Substitutions in a nanobody against RraB

The starting design is a 118-residue nanobody directed at RraB, a ribonuclease E inhibitor from Actinomycetes. All structures and outcomes here are computed predictions that no experiment has checked.

Target sequence, possibly one domain of the protein: MGWSLRTMLSRFDRRPIDPEERSPQLGLKYKDLMLLDAIQKQGGDLLAPRHVLHYLYFASSGAAARARDELVAAGWHAQARDPLSEYPDQWGVVAEQHDVVLEPDFVRTATDLMEAVAARGDGEYDGWEASA

Starting binder: EVQLQESGGGLVQAGGSLRLSCAASGSIYFILGAGWYRQAPGKQREVVAVIDNNGDTEYVDSVKGRFTISRDNAKNTVYLQMNSLKPEDTAVYYCNVQGFAPRATGEWGKGTLVTVSS

This is the structural model for those sequences.
């Protein structure tokens, strides 16, 4: 059992925020808006170019390899990874781009792609990070 | 790889204080939220305190007013100040931090033992 954002937010007796739900203003998932907010709170310039990493997980190494190949074909630097020790039956894919600006259209397009690739391989999209 | 290091546990008399630290290292760029958990022998791990990206906190009722969670984002470090310790606080304490890719960056530490003697 792990700690999660949804669990933490629901423990304060305030309206639950579903991190997968999309903001009506920007069409971004609330979890993605929270990452952008975290960058700004640490003094980051959202217009600065950044290194971004997206993480996907699949039930087999074959599914991960196919997802990696899809992401490479879509212009991402992607690698398949052996499972993490805490998730021994989940094969990883890391997809990266360098020197990107975190514009809302880019974030939406990238995360939509990752969700679609994950779904095609019966996997799960974990999320993303960006350099400081 | 991501690593969490809990420290600050030990043996303390009832009524005493300890401060636990959890340092996150590796490829975690931003901590979205964090929590302290504890597991006493023969019991399930339970949440003790959580802190979110805005600095809002929540505590299990049995520690309210005695424990304080805090964070230092510049150091990717989370703290638990434990005051007025009781024998029932005896447990292995674990931290967990949440990045924006929970599986890739949401590691558990090995824990730090807190023993409160009466």

Residues are numbered sequentially along each chain, without an antibody numbering scheme. Target residues are labelled as such, and all others belong to the binder.

In CDR3, Arg103 lies against target Tyr57 and Tyr87, hydrogen-bonds to target Gln90 and forms salt bridges with target Glu124 and Asp126. Ala101 and Ala104 rest on target Tyr55, while Phe100 covers target Met34, Leu35 and Ala38 on a helix. In CDR1, Tyr29 follows the target's tail from Glu129 to Ser131, and Phe30 meets target Ile39, Gln42 and Ala132. In CDR2, Val50 touches target Met8 and Asp52 pairs with target Arg14. This design is the first reference, and each new design is built on and compared with the best so far.

If Asn53→Asp and Asn54→Asp are tested together, the design should come out about level with the reference. Both CDR2 asparagines only graze the target near Lys41. Asp54 gains a salt bridge with that lysine, but Asp53 sits close to the like charge of target Asp37. Attraction and repulsion may cancel, and the reference stays.

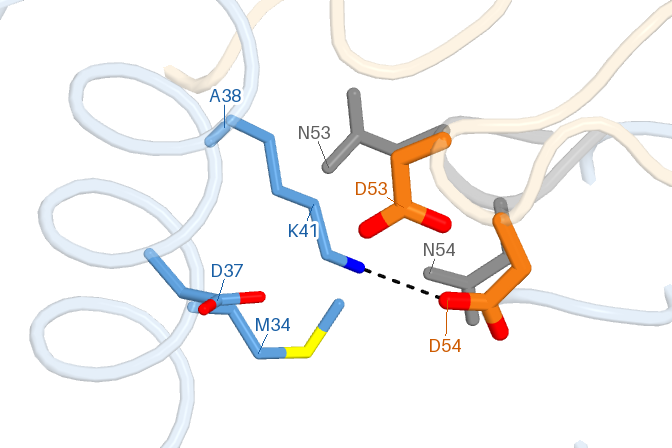
Asn53→Asp and Asn54→Asp near target Asp37 and Lys41, with old side chains gray, new ones orange and target residues blue. Each close-up shows one of several predicted models, with close polar atoms joined by dashes; some don't hold up in repeat predictions, and the text doesn't count them.

As long as Leu32→Lys and Arg103→Tyr are included, the binder is predicted to fall far short of the reference. Leu32 has no steady contact to lose, whereas tyrosine cannot reproduce the salt bridges of Arg103. That loss is the likelier cause, though the variant has no reliable placement in which to check it.

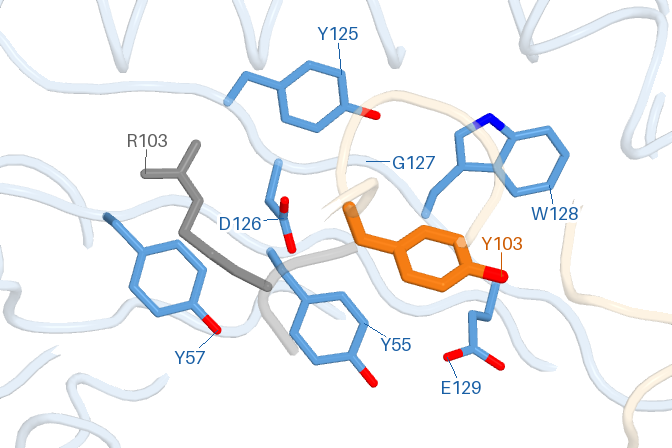
Arg103→Tyr overlaid on the earlier pose, near target Tyr55, Tyr57 and Asp126.

Carrying Gly33→Asp and Asn53→Asp, the binder is improved in predicted binding. Gly33 in CDR1 only brushes target Met8, but Asp33 reaches target Leu5 and forms a salt bridge with target Arg6. Asp53 stays peripheral. The pose shifts, bringing Phe30 against target Leu35 and Val50 against target Leu9. An acid plausibly suits the target's arginine-rich N-terminal stretch, although neither substitution is tested alone. Both enter the new reference.

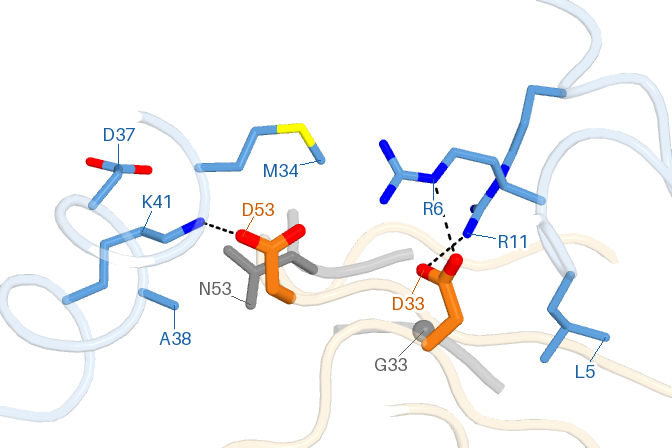
Gly33→Asp and Asn53→Asp with target Leu5, Arg6, Met34 and Lys41.

The Leu32→Val, Glu58→Leu variant roughly keeps its predicted affinity. The shorter Val32 gives up contact with target Arg6, while Leu58 in CDR2 finds a greasy partner in target Phe12, where the glutamate made only glancing contacts. Elsewhere, Asp53 gains a salt bridge with target Arg15 and Asn54 loses a hydrogen bond to target Lys41. The trade appears even, and neither substitution is kept.

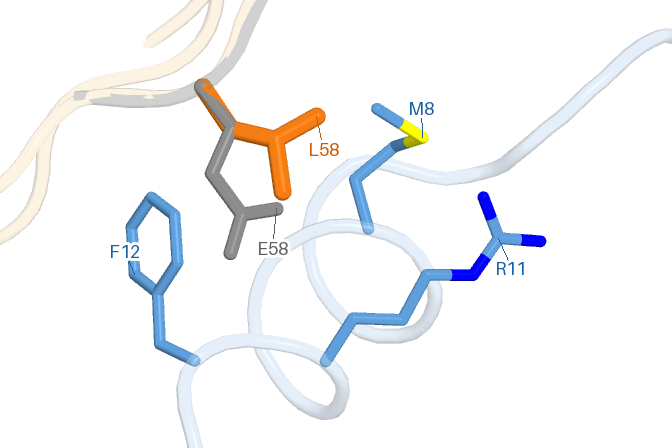
Glu58→Leu near target Met8, Arg11 and Phe12, with the old binder overlaid on the new pose.

If Asp33→Thr, Asp53→Arg and Thr105→Ser are tested, the design should come out behind the reference. Thr33 loses the contacts with target Leu5 and Arg6, and Ser105 loses a faint one with target Glu129. Arg53 leans on target Met34, but the pose shifts and Val50 leaves target Leu5 and Leu9. A looser hold on the target's N-terminal stretch may explain the drop.

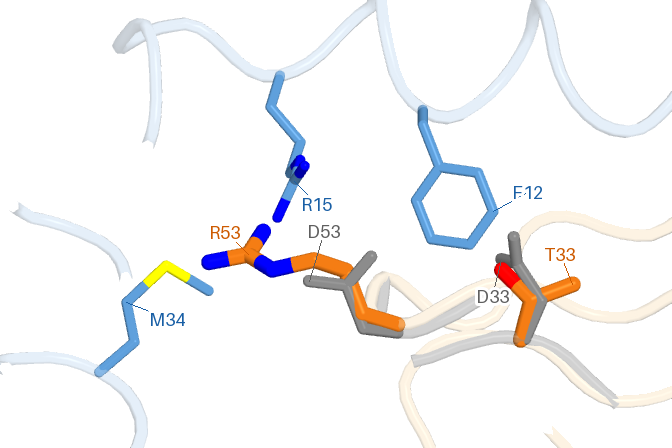
Asp33→Thr and Asp53→Arg near target Phe12, Arg15 and Met34, with the old binder overlaid on the new pose.

With Tyr29→Asn, Asp56→Asn and Pro102→Lys included, the binder is expected to underperform the reference. Asn29 lacks the broad ring that lay along target Glu129 to Ser131, and Asn56 loses weak contacts with target Arg11 and Arg14. Lys102 makes a backbone hydrogen bond to target Asp126 but no salt bridge. In the shifted pose, Arg103 also fits less closely against target Glu124. Losing proline's rigidity may unsettle CDR3, though the effects cannot be separated.

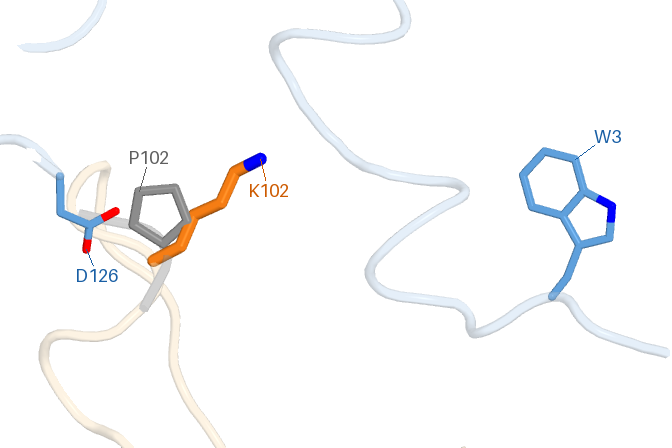
Pro102→Lys beside target Trp3 and Asp126.

Carrying Phe30→Trp and Asn96→Asp, the binder is impaired in predicted binding. Phe30 fits among target Leu35, Ile39, Gln42 and Ala132, where the larger indole may lack room. Asp96 puts a charge at the base of CDR3, where the asparagine skimmed the nonpolar target Leu5. Either could hurt, and the modelled pose is too uncertain to tell.

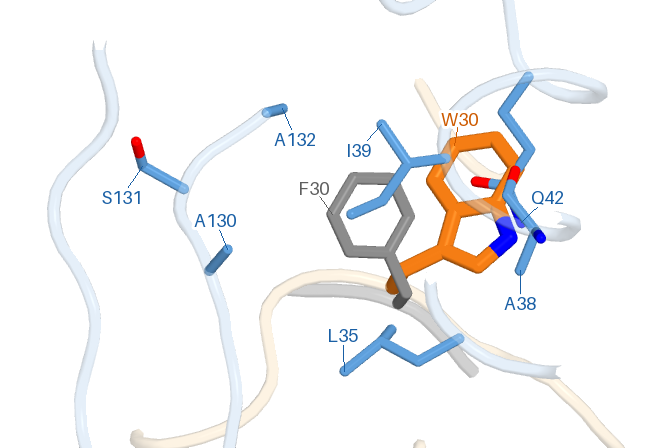
Phe30→Trp overlaid on the earlier pose, among target Leu35, Ile39, Gln42 and Ala132.

The Asp53→Met, Ala101→Val, Arg103→Tyr variant loses much of its predicted affinity. No dependable pose emerges. Asp53 had little contact to give up, but the charge pairing of Arg103 is gone again. The branched Val101 may also crowd the spot where alanine lies close against target Tyr55, Asp126 and Gly127.

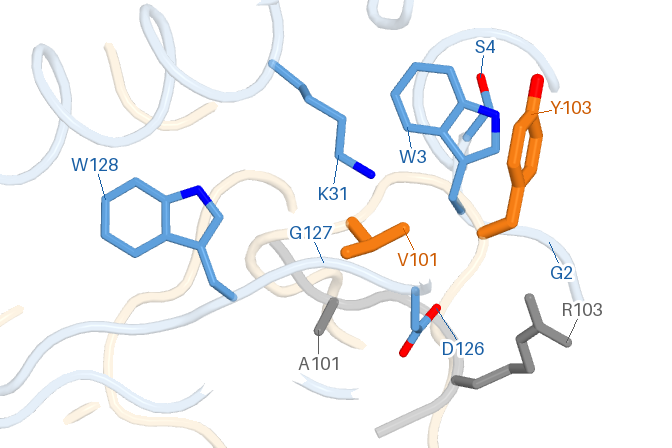
Ala101→Val and Arg103→Tyr overlaid on the earlier pose, near target Trp3, Asp126, Gly127 and Trp128.

If Tyr29→His and Gly106→Asn are tested, the design should come out ahead of the reference. His29 keeps a ring against target Glu129 and Ser131 and makes a backbone hydrogen bond to that glutamate. Asn106 lightly touches target Ser4, where glycine made no steady contact. Val50 trades target Leu5 for Phe12, and Asn96 settles against that leucine. These modest changes do not single out a cause, and both substitutions pass into the new reference.

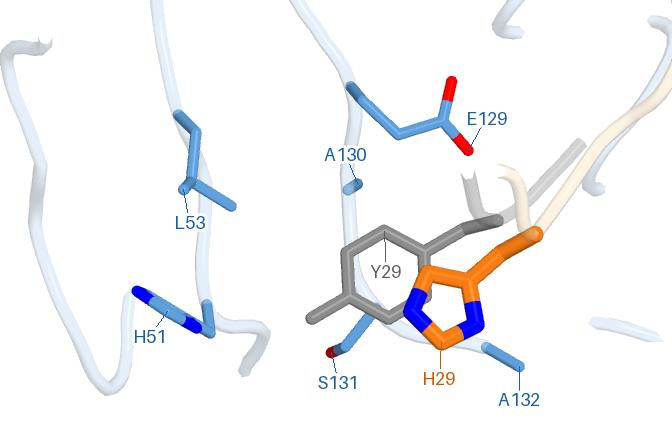
Tyr29→His beside target Glu129, Ala130 and Ser131.

As long as Asp33→Gly, Pro102→Leu and Arg103→Gly are included, the binder is predicted to trail the reference by a wide margin. It cannot be placed with confidence. Gly33 gives up salt bridges with target Arg6 and Arg15, Leu102 replaces a proline that rested on target Trp3 and Asp126, and Gly103 has no side chain for the target's acids. Together they probably strip both charge pairing and loop stiffness.

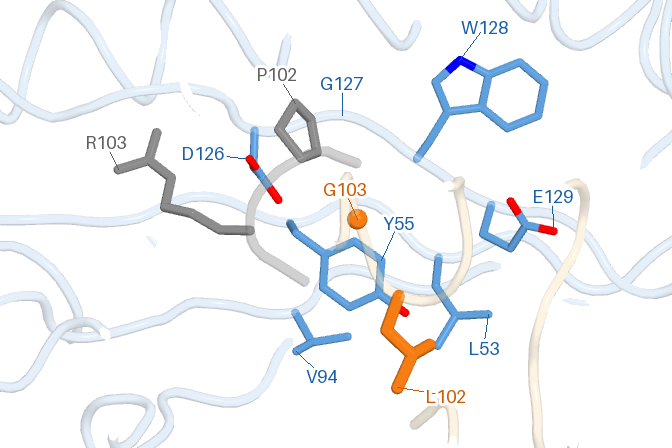
Pro102→Leu and Arg103→Gly overlaid on the earlier pose, near target Tyr55, Asp126 and Trp128.

Carrying His29→Tyr and Asp52→Trp, the binder is severely impaired in predicted binding. Tyr29 returns to its familiar place along the target's tail. Trp52, however, loses the aspartate's contact with target Phe12 and only grazes target Arg6. Asp33 loses its salt bridge with target Arg15, and Phe100 leaves target Ala38. The bulky indole may disturb the arrangement around Asp33.

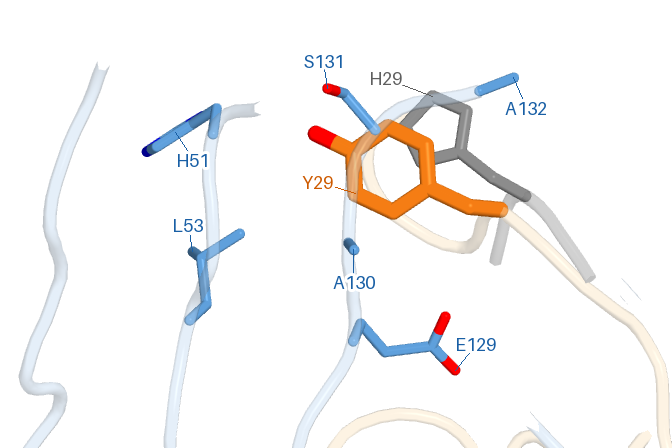
His29→Tyr alongside target Glu129, Ala130 and Ser131.

The Phe30→His, Ala104→Val, Thr105→Val variant suffers a large loss of predicted affinity. Histidine is a polar substitute for a ring that sits on target Leu35 and Ile39. Val104 adds bulk where alanine touches target Tyr55 and makes a backbone hydrogen bond to target Asp126. Thr105 had only marginal contacts. With no trustworthy pose, the first two substitutions remain suspects only.

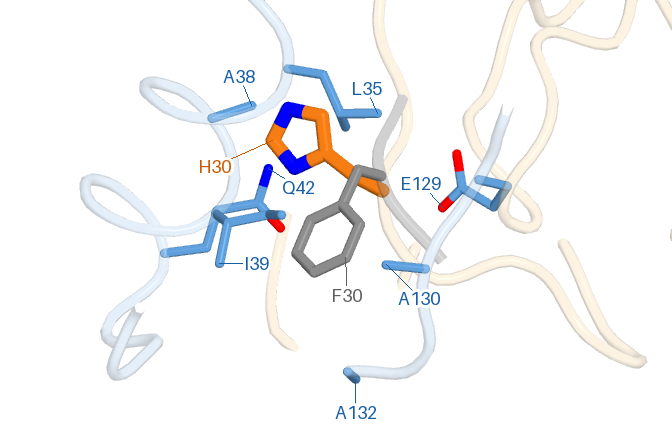
Phe30→His overlaid on the earlier pose, near target Leu35, Ile39 and Gln42.

If Ser27→Phe and Asn96→Asp are tested, the design should come out far behind the reference. Phe27 in CDR1 reaches target His51 and Leu53, where serine only skirted target Glu129. Yet the pose shifts, Tyr37 leaves target Met8 and Val50 swaps partners. Asp96 stays against target Leu5, which cannot offset its charge. That may be costly, since both designs with Asp96 fare worse, but the contacts do not explain the size of this loss.

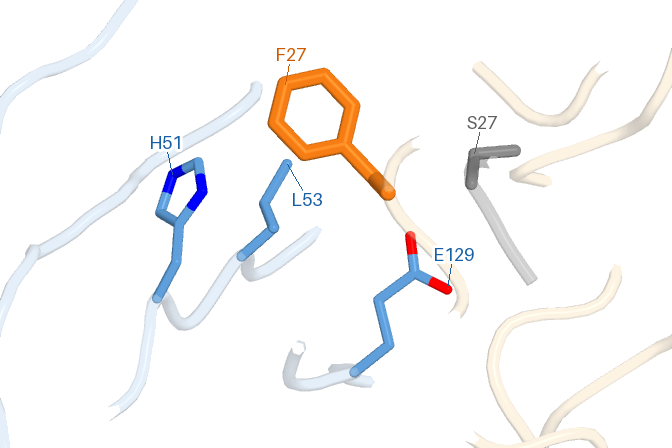
Ser27→Phe with target His51, Leu53 and Glu129.

With Asp53→Met, Phe100→Tyr and Thr105→His included, the binder is expected to underperform the reference. Met53 exchanges a salt bridge with target Arg15 for contact with target Pro19 and Met34, and Asp33 loses that arginine too. Tyr100 keeps target Leu35 and gains Trp128 but leaves Met34 and Ala38, perhaps because its hydroxyl suits that nonpolar patch poorly. His105 adds a hydrogen bond to target Glu129, apparently too little to compensate.

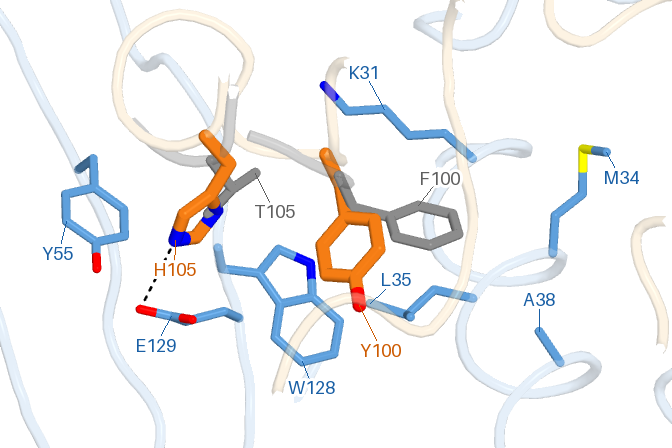
Phe100→Tyr and Thr105→His among target Met34, Leu35, Tyr55, Trp128 and Glu129.

Carrying Leu32→Phe and Arg103→Tyr, the binder is greatly weakened in predicted binding. Phe32 enlarges a side chain that lay against target Arg6, and Tyr103 again removes the positive charge facing target Glu124 and Asp126. The binder finds no convincing pose, as in the earlier designs lacking Arg103, which points toward that shared change.

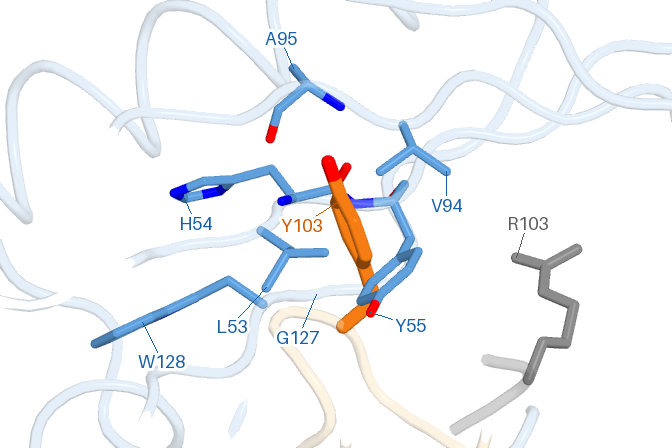
Arg103→Tyr overlaid on the earlier pose, near target Leu53, Tyr55 and Trp128.

The His29→Tyr, Asp33→Gly, Asp52→Trp variant gains predicted affinity. Gly33 surrenders the salt bridges with target Arg6 and Arg15, and both it and Trp52 merely brush target Trp3. The pose shifts: Tyr29 moves to target Ser131 and Ala132, Phe30 leaves target Leu35 for Gly44 and Arg50, and framework Arg71 hydrogen-bonds to target Gln42.

Only Gly33 separates this design from the much poorer His29→Tyr, Asp52→Trp variant, so glycine makes the difference in this setting. It may leave room for the tryptophan and let the binder reseat. A residue can thus suit one set of neighbors and hinder another. All three substitutions enter the new reference.

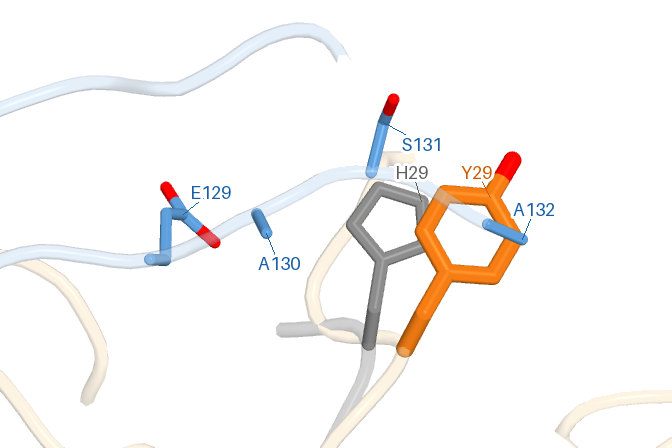
His29→Tyr beside target Glu129, Ala130, Ser131 and Ala132.

If Asn96→Trp, Val97→Ile and Ala104→Tyr are tested, the design should finish far behind the reference. Trp96 gains contact with target Leu5 and Leu9, while Ile97 loses a faint touch on target Trp3. Tyr104 stays on target Tyr55 and hydrogen-bonds to target Tyr57 and Arg81, but the backbone bond to target Asp126 disappears. The pose shifts and Arg103 fits less closely against target Glu124. The added bulk probably displaces CDR3, costing more than the new contacts return.

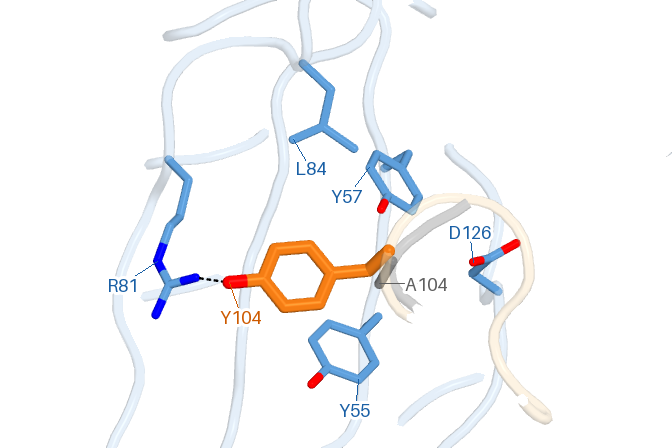
Ala104→Tyr with target Tyr55, Tyr57, Arg81 and Asp126.

As long as Asn96→His and Arg103→Tyr are included, the binder is predicted to fall well short of the reference, by a large margin. It adopts a different pose. His96 picks up target Leu9, while Tyr103 abandons the acidic site for target Asp37, Ala38 and Lys41 on the helix. This suggests that the arginine helps fix the whole binder's orientation.

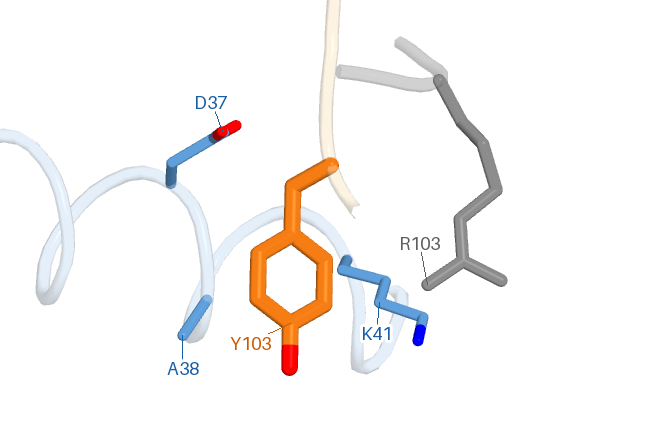
Arg103→Tyr near target Asp37, Ala38 and Lys41, with the old binder overlaid on the new pose.

The best design overall is the His29→Tyr, Asp33→Gly, Asp52→Trp variant, which has a confidently modelled interface and is predicted to bind far better than the start. Positions 29 and 33 have returned to their original residues, leaving Asp52→Trp, Asn53→Asp and Gly106→Asn as the net substitutions. These make little direct contact, apart from a backbone hydrogen bond between Asp53 and target Gln42, so they may act mainly through how the binder sits.

Final binder: EVQLQESGGGLVQAGGSLRLSCAASGSIYFILGAGWYRQAPGKQREVVAVIWDNGDTEYVDSVKGRFTISRDNAKNTVYLQMNSLKPEDTAVYYCNVQGFAPRATNEWGKGTLVTVSS

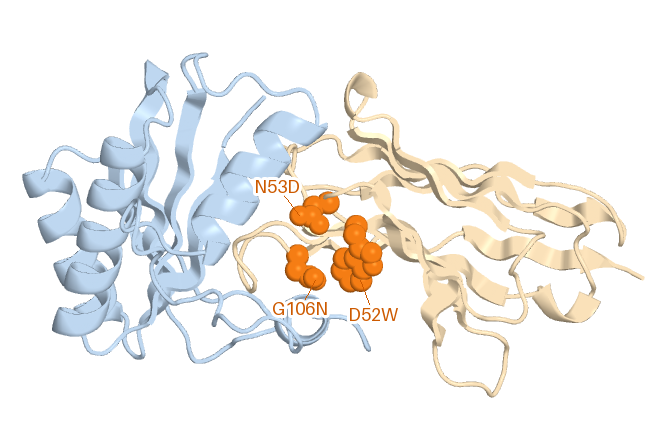
The final complex, with the target pale blue, the binder pale orange and the side chains that differ from the start as orange spheres.

Against this target, the predictions favor above all an arginine at 103, lying against target Tyr57 and Tyr87 and pairing with target Glu124 and Asp126. Every design that replaces it fares far worse, though always with other substitutions present. Around it they favor small alanines at 101 and 104, close to target Tyr55, and proline at 102. Phenylalanine suits position 100, on target Met34, Leu35 and Ala38, and position 30, beside target Ile39. Position 29 takes an aromatic ring along the target's tail, while Ile31, Asp53, Arg71 and Asn73 gather around target Gln42.

Positions 33 and 52 are best chosen together, with glycine at 33 when 52 is tryptophan. The predictions argue against added bulk at 101 or 104, an acid at 96, and larger or more polar rings at 30 and 100, although each was tried only in combination. New contacts at the edge are not expected to pay for disturbing the fit of CDR3.